User: The target is the ribosomal protein S18 acetylase RimI-like enzyme from Micromonosporaceae.

Target sequence: MPETVLRPAGATDGGVIARIQLEAWRATYGHLNPAMVEGLDLDKTSENWARAATGTTHRIRVAVSDGTVIGYAVSGPPESEEPEGTGVINAVYLLPSARGIGAGRLLVEDALAGLAASGCTACMLWVAEQNPHARGFYEHLGFRYDGGRDEWRGLPIVRYRRPLAAERPLAPL

Starting nanobody, numbered sequentially: QVQLQESGGGLVQPGGSLRLSCAASGTIFTLSSMGWYRQAPGKERELVASIFGSKHIKYAESVEGRFTISRDNVKNTLYLQMNSLKPEDTAMYYCRDSELFSWGQGTQVTVSS

The predicted pose of the binder on its target:
Amino acid sequence: MPETVLRPAGATDGGVIARIQLEAWRATYGHLNPAMVEGLDLDKTSENWARAATGTTHRIRVAVSDGTVIGYAVSGPPESEEPEGTGVINAVYLLPSARGIGAGRLLVEDALAGLAASGCTACMLWVAEQNPHARGFYEHLGFRYDGGRDEWRGLPIVRYRRPLAAERPLAPL
Amino acid sequence: QVQLQESGGGLVQPGGSLRLSCAASGTIFTLSSMGWYRQAPGKERELVASIFGSKHIKYAESVEGRFTISRDNVKNTLYLQMNSLKPEDTAMYYCRDSELFSWGQGTQVTVSS
């Protein structure tokens, strides 16, 4: 009966976040673009995450179950021209062993709440076109494909968007 | 992993131009989420310009119309063309990989008469 709880990432989480990122990138993108995974240096990535956890631009949250960090999410302002009030979920990743227990939903709902608290009225994210599982997951959480398309690290990506003005209907636990 | 090295800073008169470069080395295949930040003495780093994906760009309001971000994926290099420079643009300029939270060492830009 371990309960999953969320907290801010700290500098001491750098190693575990880096490992989750590597495992998630390998599982999700490794067969589509192996170079992307082969380029990750775990030690340097851990140091970068430790520094990012003390930054103020992005909100970095971890999911903890039974004392173990099992996933993370990153959200913040857009890095492109977007309509006023747009916030971004940059990443949501879980250990494979943490899938199917609702941690992904908790991380996304927490990110949406954080963006709404910052004054955002909509949330967008990008997802690999060739990741139907993630696309279906976000659709279930009220995101819809908005027609945006791009390329990210050699992979086709599609943009999904949802309102935050409807936060109260999505707040029911 | 990715090492970032900025260059092209220097002393320039108001109204002048500089082109900053950020050479990326190590194991990378594309520069998909990159940005330029600057930090003046006693201030926090602020976004100057960013690019996400192949075509999605954002500029700080204070530099829009004067600065242009671009990149060359063959050379693994990010650029910032800075025109019509003002004393307010004086700062250390940093290149950043936004998804890996990697920073370069910085290059100083000084605009003074």
């Amino acid at each position: 009966m371990p309960e999953t709880v969320l907290r801010p990432a700290g500098a001491t989480d750098g190693g575990v976040i880096a490992r989750i990122q590597l495992e998630a990138w390998r599982a999700t993108y490794g067969h589509l673009n192996p170079a992307m995974v082969e380029g990750l240096d775990l030690d340097k990535t851990s140091e970068n995450w430790a520094r990012a956890a003390t930054g103020t631009t992005h909100r970095i949250r971890v999911a903890v179950s039974d004392g173990t960090v099992i996933g993370y999410a990153v959200s913040g302002p857009p890095e492109s021209e977007e309509p006023e009030g747009t916030g971004v979920i940059n990443a949501v990743y879980l250990l494979p062993s943490a899938r199917g227990i609702g941690a992904g939903r908790l991380l996304v709902e927490d990110a949406l709440a954080g963006l709404a608290a910052s004054g955002c009225t909509a949330c967008m994210l990008w997802v690999a076109e060739q990741n139907p599982h993630a696309r279906g997951f976000y659709e279930h959480l009220g995101f819809r494909y908005d027609g945006g398309r791009d390329e990210w690290r050699g992979l086709p990506i599609v943009r999904y968007r949802r309102p935050l003005a409807a936060e109260r209907p999505l707040a029911p636990l | 992993q990715v090492q970032l090295q900025e260059s092209g800073g220097g002393l320039v008169q108001p109204g002048g131009s500089l082109r900053l470069s950020c050479a990326a080395s190590g194991t990378i295949f594309t520069l998909s989420s990159m940005g330029w930040y600057r930090q003046a003495p006693g201030k926090e780093r602020e976004l100057v310009a960013s690019i996400f994906g192949s075509k999605h760009i954002k500029y700080a309001e204070s530099v829009e119309g004067r600065f242009t971000i671009s990149r060359d994926n063959v050379k693994n290099t990010l650029y910032l063309q800075m025109n019509s420079l003002k004393p307010e643009d004086t700062a250390m300029y940093y290149c950043r990989d936004s998804e890996l939270f990697s920073w370069g060492q910085g290059t100083q830009v000084t605009v003074s008469s």

Model: All structures here are modeled, and every effect on binding is predicted rather than measured.

User: In the binder's CDR2, Phe52 rests against target Trp126, Trp152 and Ile157, while Ser54 hydrogen-bonds to target Asp150. What does Phe52Gly/Ser54Asn do?

Model: Predicted affinity falls sharply, and the variant has no reliable modeled placement. Glycine removes the ring that fits this hydrophobic patch, a likely cause, though Asn54 may contribute. The starting sequence remains the baseline.

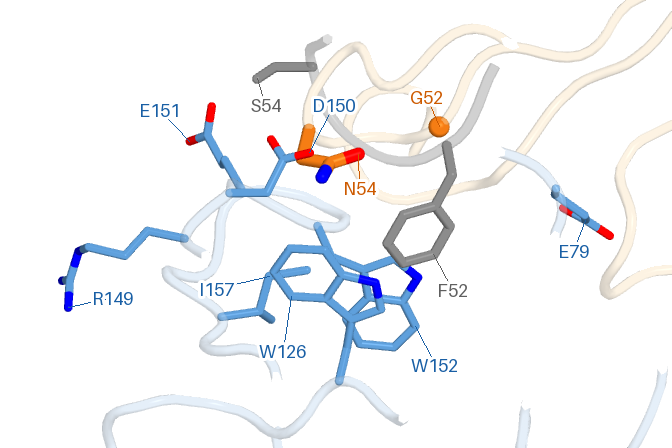
Phe52Gly/Ser54Asn laid onto the earlier pose near Trp126, Asp150 and Trp152, with old side chains gray, new ones orange and target residues blue. Here and below, any dashes link polar atoms that lie close in one sampled model; the description keeps to bonds found in a majority of the models.

User: What about Ser54Lys alone? The serine bonds to target Asp150 through both backbone and side chain.

Model: Predicted affinity rises, making this the baseline. Lys54 keeps the backbone bond and reaches target Glu151 to form a salt bridge. A positive charge probably suits this acidic stretch of strand.

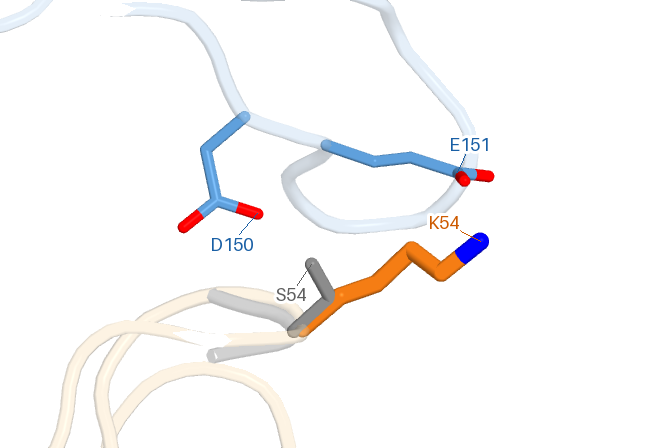
Ser54Lys beside target Asp150 and Glu151.

User: Binder Ile28, in CDR1, has no consistent contact with the target. How does Ile28Leu fare?

Model: Predicted affinity is essentially unchanged, so the baseline stays. Leu28 leans on target Ala35, but that small hydrophobic contact apparently adds little.

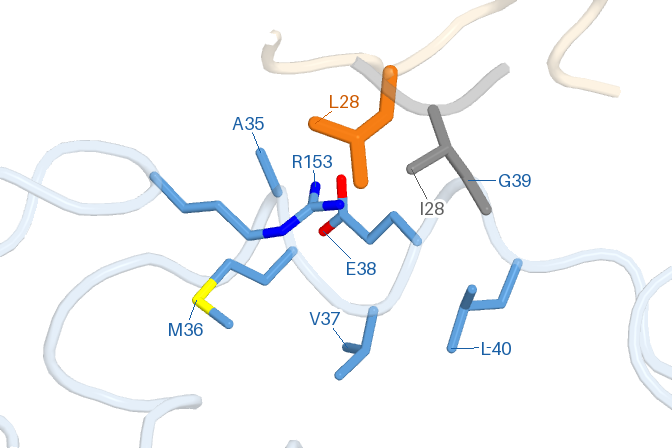
Ile28Leu near target Ala35, Met36 and Arg153.

User: And Leu31Tyr/Ser32Gly? In CDR1, Leu31 lacks a stable contact, while Ser32 lies against target Trp152 and hydrogen-bonds to the backbone of target Arg153.

Model: This variant comes out ahead in the prediction and becomes the baseline. Tyr31 packs against target Glu151, while Gly32 only grazes serine's former partners. Binder Thr27 gains hydrogen bonds to the backbone of target Ala35 and Met36, although a few contacts elsewhere disappear. The ring may add useful surface and glycine may let the loop settle, but their effects cannot be separated.

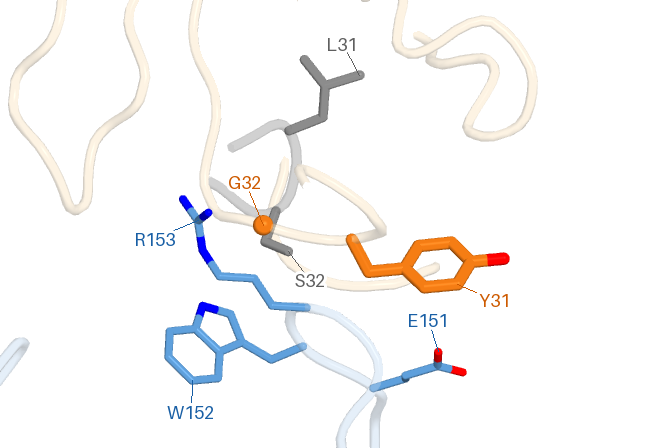
Leu31Tyr/Ser32Gly with target Glu151, Trp152 and Arg153.

User: Binder Ser50 hydrogen-bonds to the backbone of target Glu79. Glu99, in CDR3, bonds to target Gln21 and Trp152, touches Trp25 and forms a salt bridge with Arg153. What happens with Ser50Asp/Glu99Trp?

Model: Predicted affinity is lower, and neither edit is kept. The binder shifts, putting Trp99 against target His58, Val74 and Asn90, while Asp50 hardly reaches Glu79. Losing glutamate's polar network could explain this, as could placing an acid near another acid.

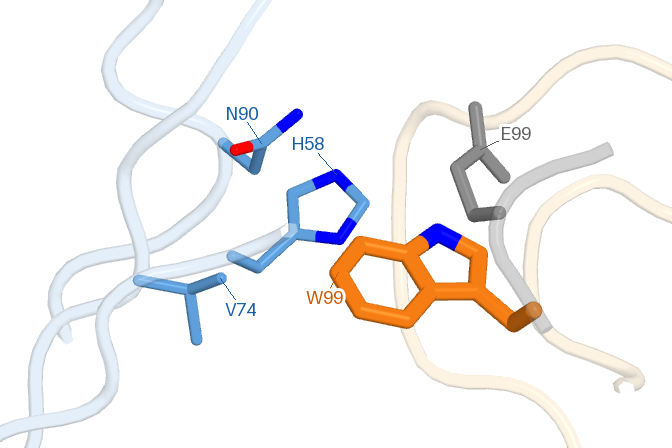
Glu99Trp near target His58, Val74 and Asn90, with the old binder laid onto the new pose.

User: How about Ser98Ile/Phe101Thr in CDR3? Ser98 brushes target Glu79, and Phe101 sits against target Asn48, Trp49 and Ala52.

Model: Predicted affinity decreases, so the baseline holds. Thr101 hydrogen-bonds to the backbone of Asn48 but loses Trp49, Ile98 makes only glancing contacts, and the pose slips. Threonine probably covers this helix less well than an aromatic ring, though either edit could be responsible.

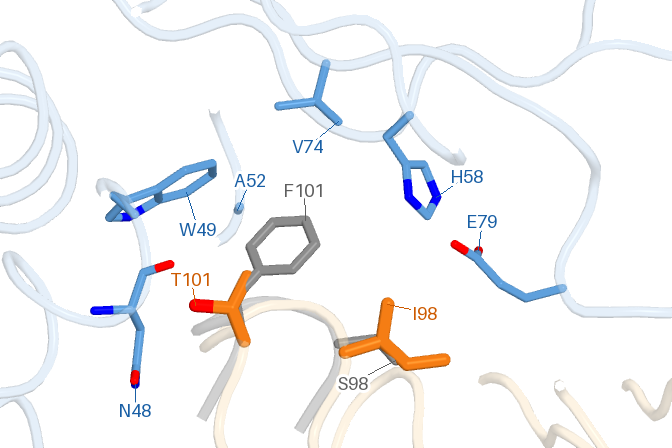
Ser98Ile/Phe101Thr near target Asn48, Trp49, Ala52 and Glu79.

User: Binder Ile28 now touches target Ala35 and Met36 and bonds through its backbone to target Arg153. Lys54 has its backbone bond to target Asp150 and salt bridge with Glu151. What does Ile28Leu/Lys54Ser give?

Model: Predicted affinity increases, and both edits enter the baseline. Leu28 packs against Ala35 and Arg153, retaining the backbone bond, while Ser54 trades the salt bridge for another hydrogen bond to Asp150. Since leucine was neutral earlier and lysine beat serine, the contacts offer no clear explanation. The remodeled CDR1 may change what these positions prefer.

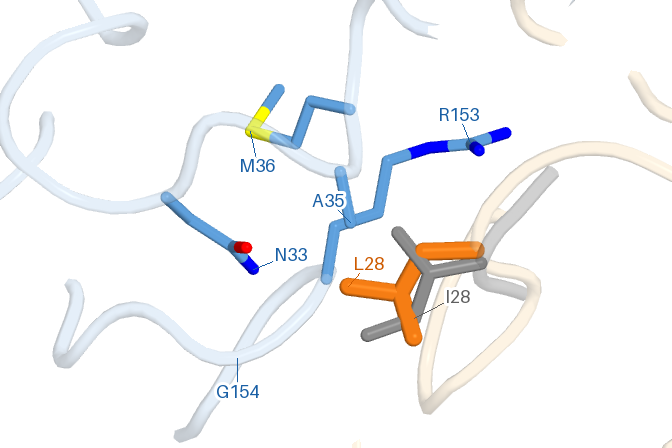
Ile28Leu with target Ala35, Met36 and Arg153.

User: What about Phe52Tyr/Ser98Asp? Binder Phe52 still lies on target Trp126, Trp152 and Ile157, and Ser98 scarcely touches target Glu79.

Model: The variant comes out far behind in the prediction and is dropped. The binder docks differently: Tyr52 hydrogen-bonds to target Asn33 and touches Arg153, while Asp98 just skims Trp152. The hydrophobic patch may not accommodate a hydroxyl, or Glu79 may repel the new acid.

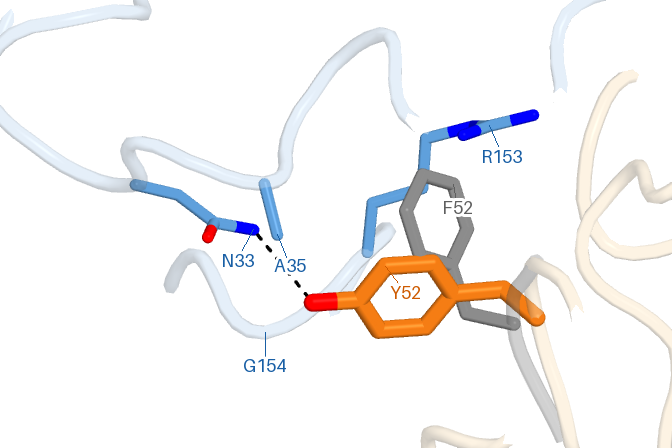
Phe52Tyr near target Asn33 and Arg153, with the old binder laid onto the new pose.

User: Binder Tyr31 packs against target Glu151, and Glu99 engages target Gln21, Trp25, Trp152 and Arg153. How does Tyr31Asn/Glu99Ile compare?

Model: Predicted affinity falls, leaving the baseline in place. In a different pose, Asn31 meets target Asn90 and Ala91, and Ile99 meets target His58 and Val74. Isoleucine cannot reproduce glutamate's salt bridge, which plausibly matters, but the tyrosine ring is gone too.

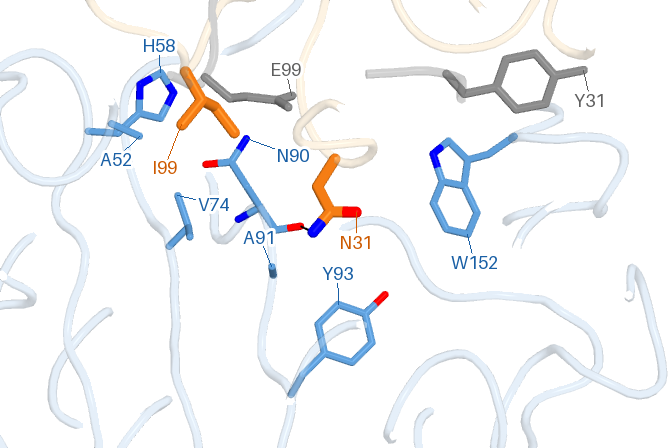
Tyr31Asn/Glu99Ile near target His58, Val74, Asn90 and Ala91, with the old binder laid onto the new pose.

User: And His56Arg/Glu99Phe? In CDR2, His56 touches target Ser80 and Trp126 and hydrogen-bonds to Asp150, while Glu99 has its network around target Trp152 and Arg153.

Model: Predicted affinity is much lower, so the pair is set aside. Arg56 keeps Trp126, forms a salt bridge with Asp150 and bonds to the backbone of target Arg149, though it nears the positive Arg159. The pose changes, with Phe99 among target Trp49, Ala52, His58, Ile60 and Val74. That drift resembles the earlier Glu99 replacements, casting suspicion on the phenylalanine.

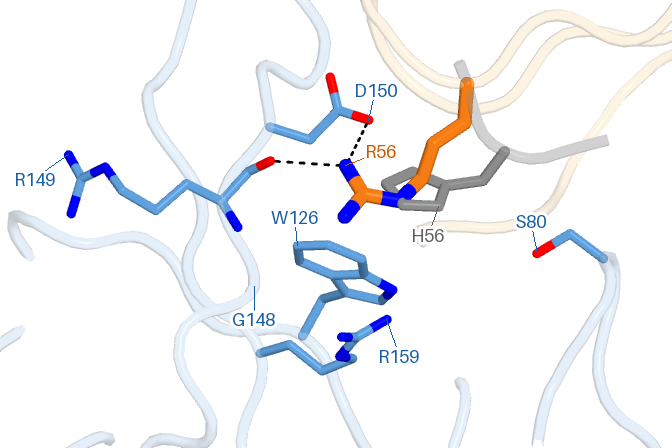
His56Arg with target Trp126, Arg149, Asp150 and Arg159.

User: In CDR3, Asp97 forms a salt bridge with target Arg153, and Leu100 nestles against target Trp25 and Leu40. What follows from Asp97Leu/Leu100Asp?

Model: Predicted affinity decreases steeply, and the baseline stands. Leu97 and Asp100 make only faint contacts, and binder Leu28 and Thr30 lose their backbone bonds to Arg153. Both edits look mismatched: one removes an arginine's charge partner, and the other puts a charge on a greasy surface.

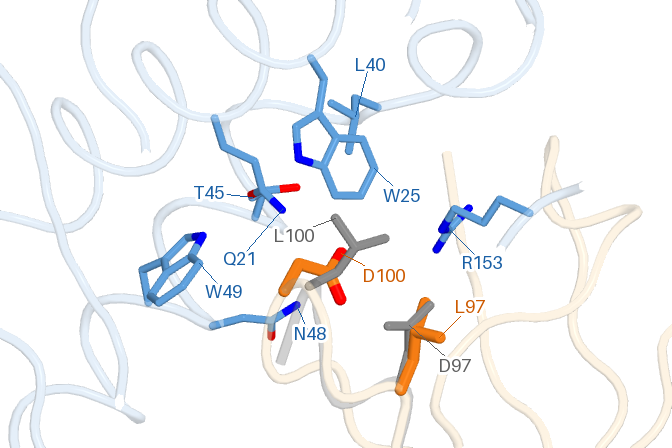
Asp97Leu/Leu100Asp near target Trp25, Leu40 and Arg153.

User: What about Gly32Tyr/Leu100Gln? Binder Gly32 lightly touches target Trp152 and Arg153, while Leu100 covers target Trp25 and Leu40.

Model: It comes out behind in the prediction and is not kept. Tyr32 packs against Trp152, but binder Phe52 loses that contact and Asp97 loses its salt bridge. Gln100 gives up leucine's packing, making only a backbone bond to target Asn48. Crowding at 32 and polarity at 100 are both plausible causes.

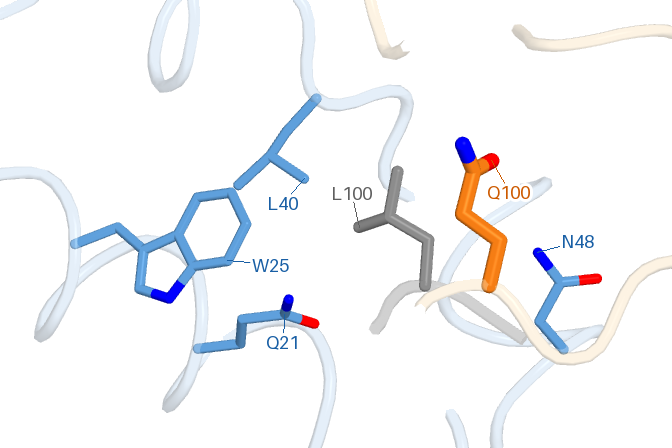
Leu100Gln near target Trp25, Leu40 and Asn48.

User: In CDR1, Tyr31 rests on target Glu151, and Ser33 hydrogen-bonds to target Glu79. How does Tyr31Phe/Ser33Arg do?

Model: Predicted affinity is lower, so the baseline is unchanged. Arg33 gains a salt bridge with Glu79, and Phe31 leaves Glu151, instead bonding backbone to backbone with target Arg153. Binder Thr30 gains contacts while Leu28 loses its hold on Arg153. The loop's rearrangement may cost more than the salt bridge provides.

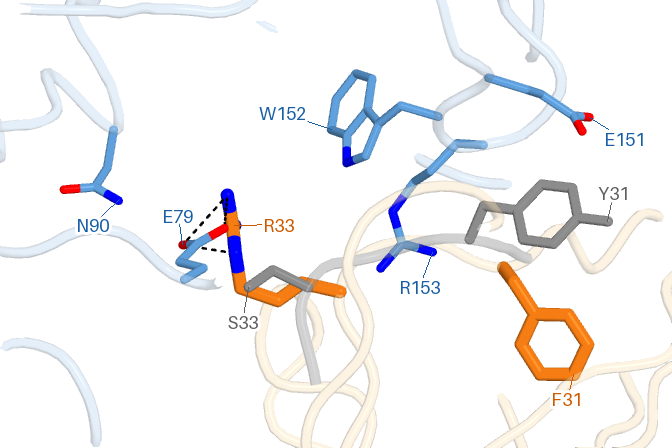
Tyr31Phe/Ser33Arg with target Glu79, Glu151 and Arg153.

User: Binder Lys58, in CDR2, hydrogen-bonds to the backbone of target Pro78 and lies along Glu79 and Ser80. Glu99 pairs with target Arg153. What does Lys58Phe/Glu99Met do?

Model: Predicted affinity falls a long way, and both edits are discarded. Phe58 finds no lasting contact, and the binder slides, bringing Met99 to target His58, Ile60 and Val74. Two charged anchors disappear together, and hydrophobic side chains seem unable to replace them.

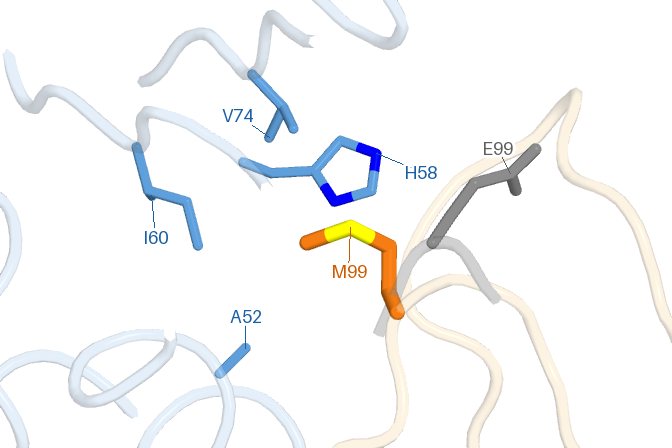
Glu99Met near target His58, Ile60 and Val74, with the old binder laid onto the new pose.

User: And Lys58Leu/Ser102Pro? Lys58 holds the target loop from Pro78 to Ser80, while Ser102, in CDR3, just grazes target Asn48.

Model: Predicted affinity is far lower, and the baseline stays. The binder adopts another pose, with Pro102 against target Arg51 and Leu58 lacking a steady partner. Like phenylalanine, leucine cannot supply lysine's hydrogen bond, although proline may also distort CDR3.

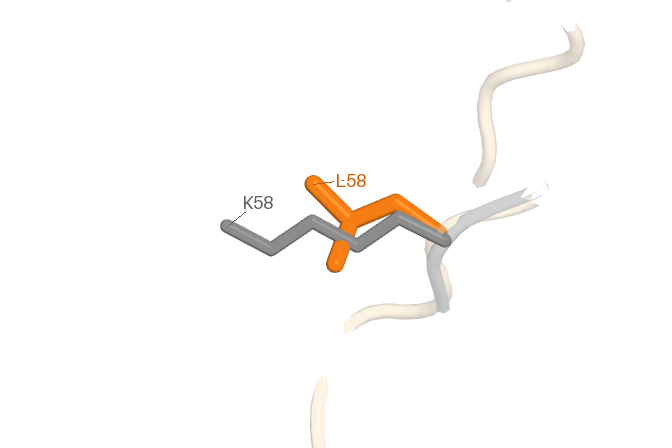
Lys58Leu with the old binder laid onto the new pose and no target residue near enough to draw.

User: What about Asp97Thr alone, at the binder's salt bridge with target Arg153?

Model: Predicted affinity decreases, so aspartate is retained. Thr97 has no stable contact, and binder Leu28 and Thr30 also lose contacts with Arg153. This single edit suggests that the acid both attracts the arginine and positions it for CDR1.

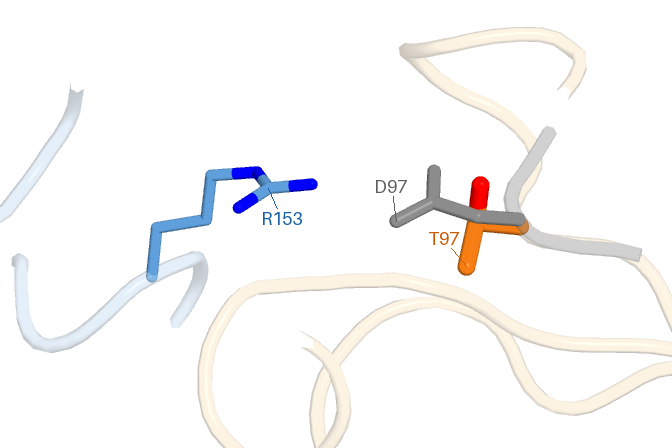
Asp97Thr beside target Arg153.

User: Binder Gly32 skims target Trp152 and Arg153, and Ser50 bonds to the backbone of target Glu79. How does Gly32Leu/Ser50Val fare?

Model: It comes out far behind in the prediction and is not adopted. With no dependable pose, new contacts cannot be assigned. Leucine may crowd a tight spot, and valine lacks serine's hydroxyl.

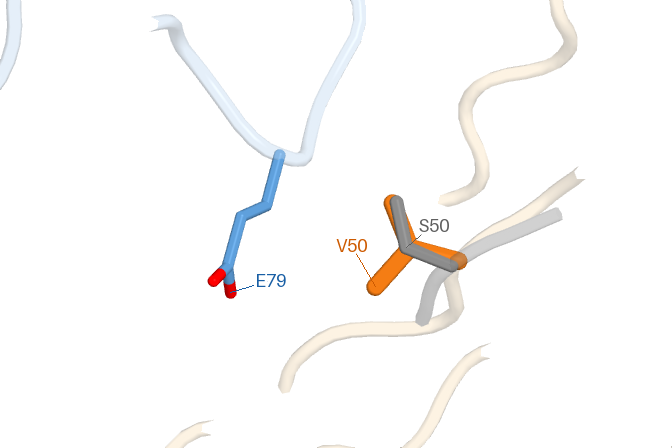
Ser50Val beside target Glu79.

User: What about Ser54Lys/His56Arg? Both old binder residues hydrogen-bond to target Asp150, and His56 also touches target Ser80 and Trp126.

Model: Predicted affinity rises, and this becomes the baseline. Lys54 keeps only the backbone bond to Asp150, without its earlier salt bridge to target Glu151. Arg56 packs on Trp126, forms a salt bridge with Asp150 and bonds to the backbone of target Arg149, despite the nearby Arg159. Added positive charge probably suits these acidic residues, though neither edit is tested alone in this background.

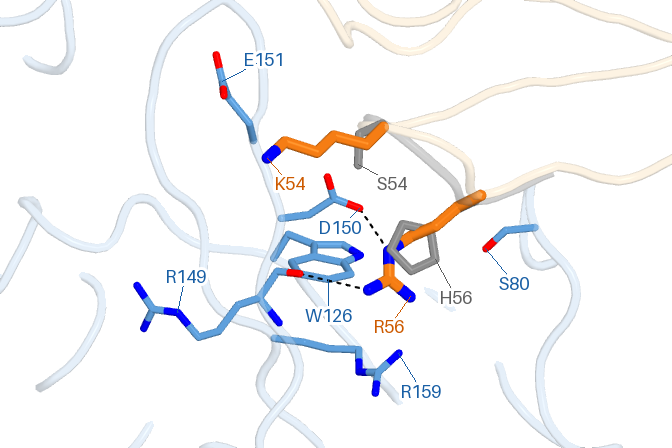
Ser54Lys/His56Arg with target Trp126, Arg149, Asp150, Glu151 and Arg159.

User: Which design is best overall, and what does this target want?

Model: That last variant, Ile28Leu/Leu31Tyr/Ser32Gly/Ser54Lys/His56Arg relative to the start, has a confidently modeled interface and much higher predicted affinity than the starting nanobody.

Final sequence: QVQLQESGGGLVQPGGSLRLSCAASGTLFTYGSMGWYRQAPGKERELVASIFGKKRIKYAESVEGRFTISRDNVKNTLYLQMNSLKPEDTAMYYCRDSELFSWGQGTQVTVSS

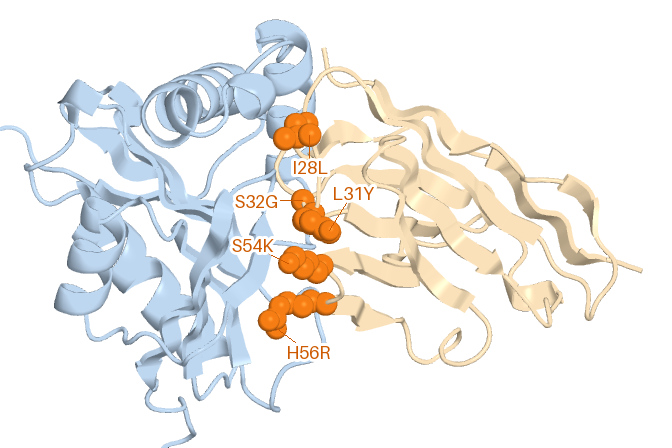
The final complex, with the target pale blue, the binder pale orange and side chains that differ from the start as orange spheres.

The predictions favor acids at binder positions 97 and 99, both paired with target Arg153. They favor hydrophobic side chains at Phe52, against target Trp126, Trp152 and Ile157; at Leu100, against target Trp25 and Leu40; and at Phe101, against the helix bearing target Trp49.

The target's acidic stretches appear to want hydrogen-bond donors and well-placed positive charge: binder Arg56 at Asp150, and Ser33, Ser50 and Lys58 along the Glu79 loop. Position 54 takes lysine or serine, depending on context. In CDR1, the favored combination is Leu28, Tyr31 and a compact Gly32.

The predictions argue against hydrophobic replacements at 58 or 99, polar ones at 100 or 101, bulk at 32, and losing Phe52 or Asp97. Most of this evidence comes from paired edits, with only Asp97 among these isolated. Throughout, a new contact seldom compensates for disturbing those that hold the modeled pose.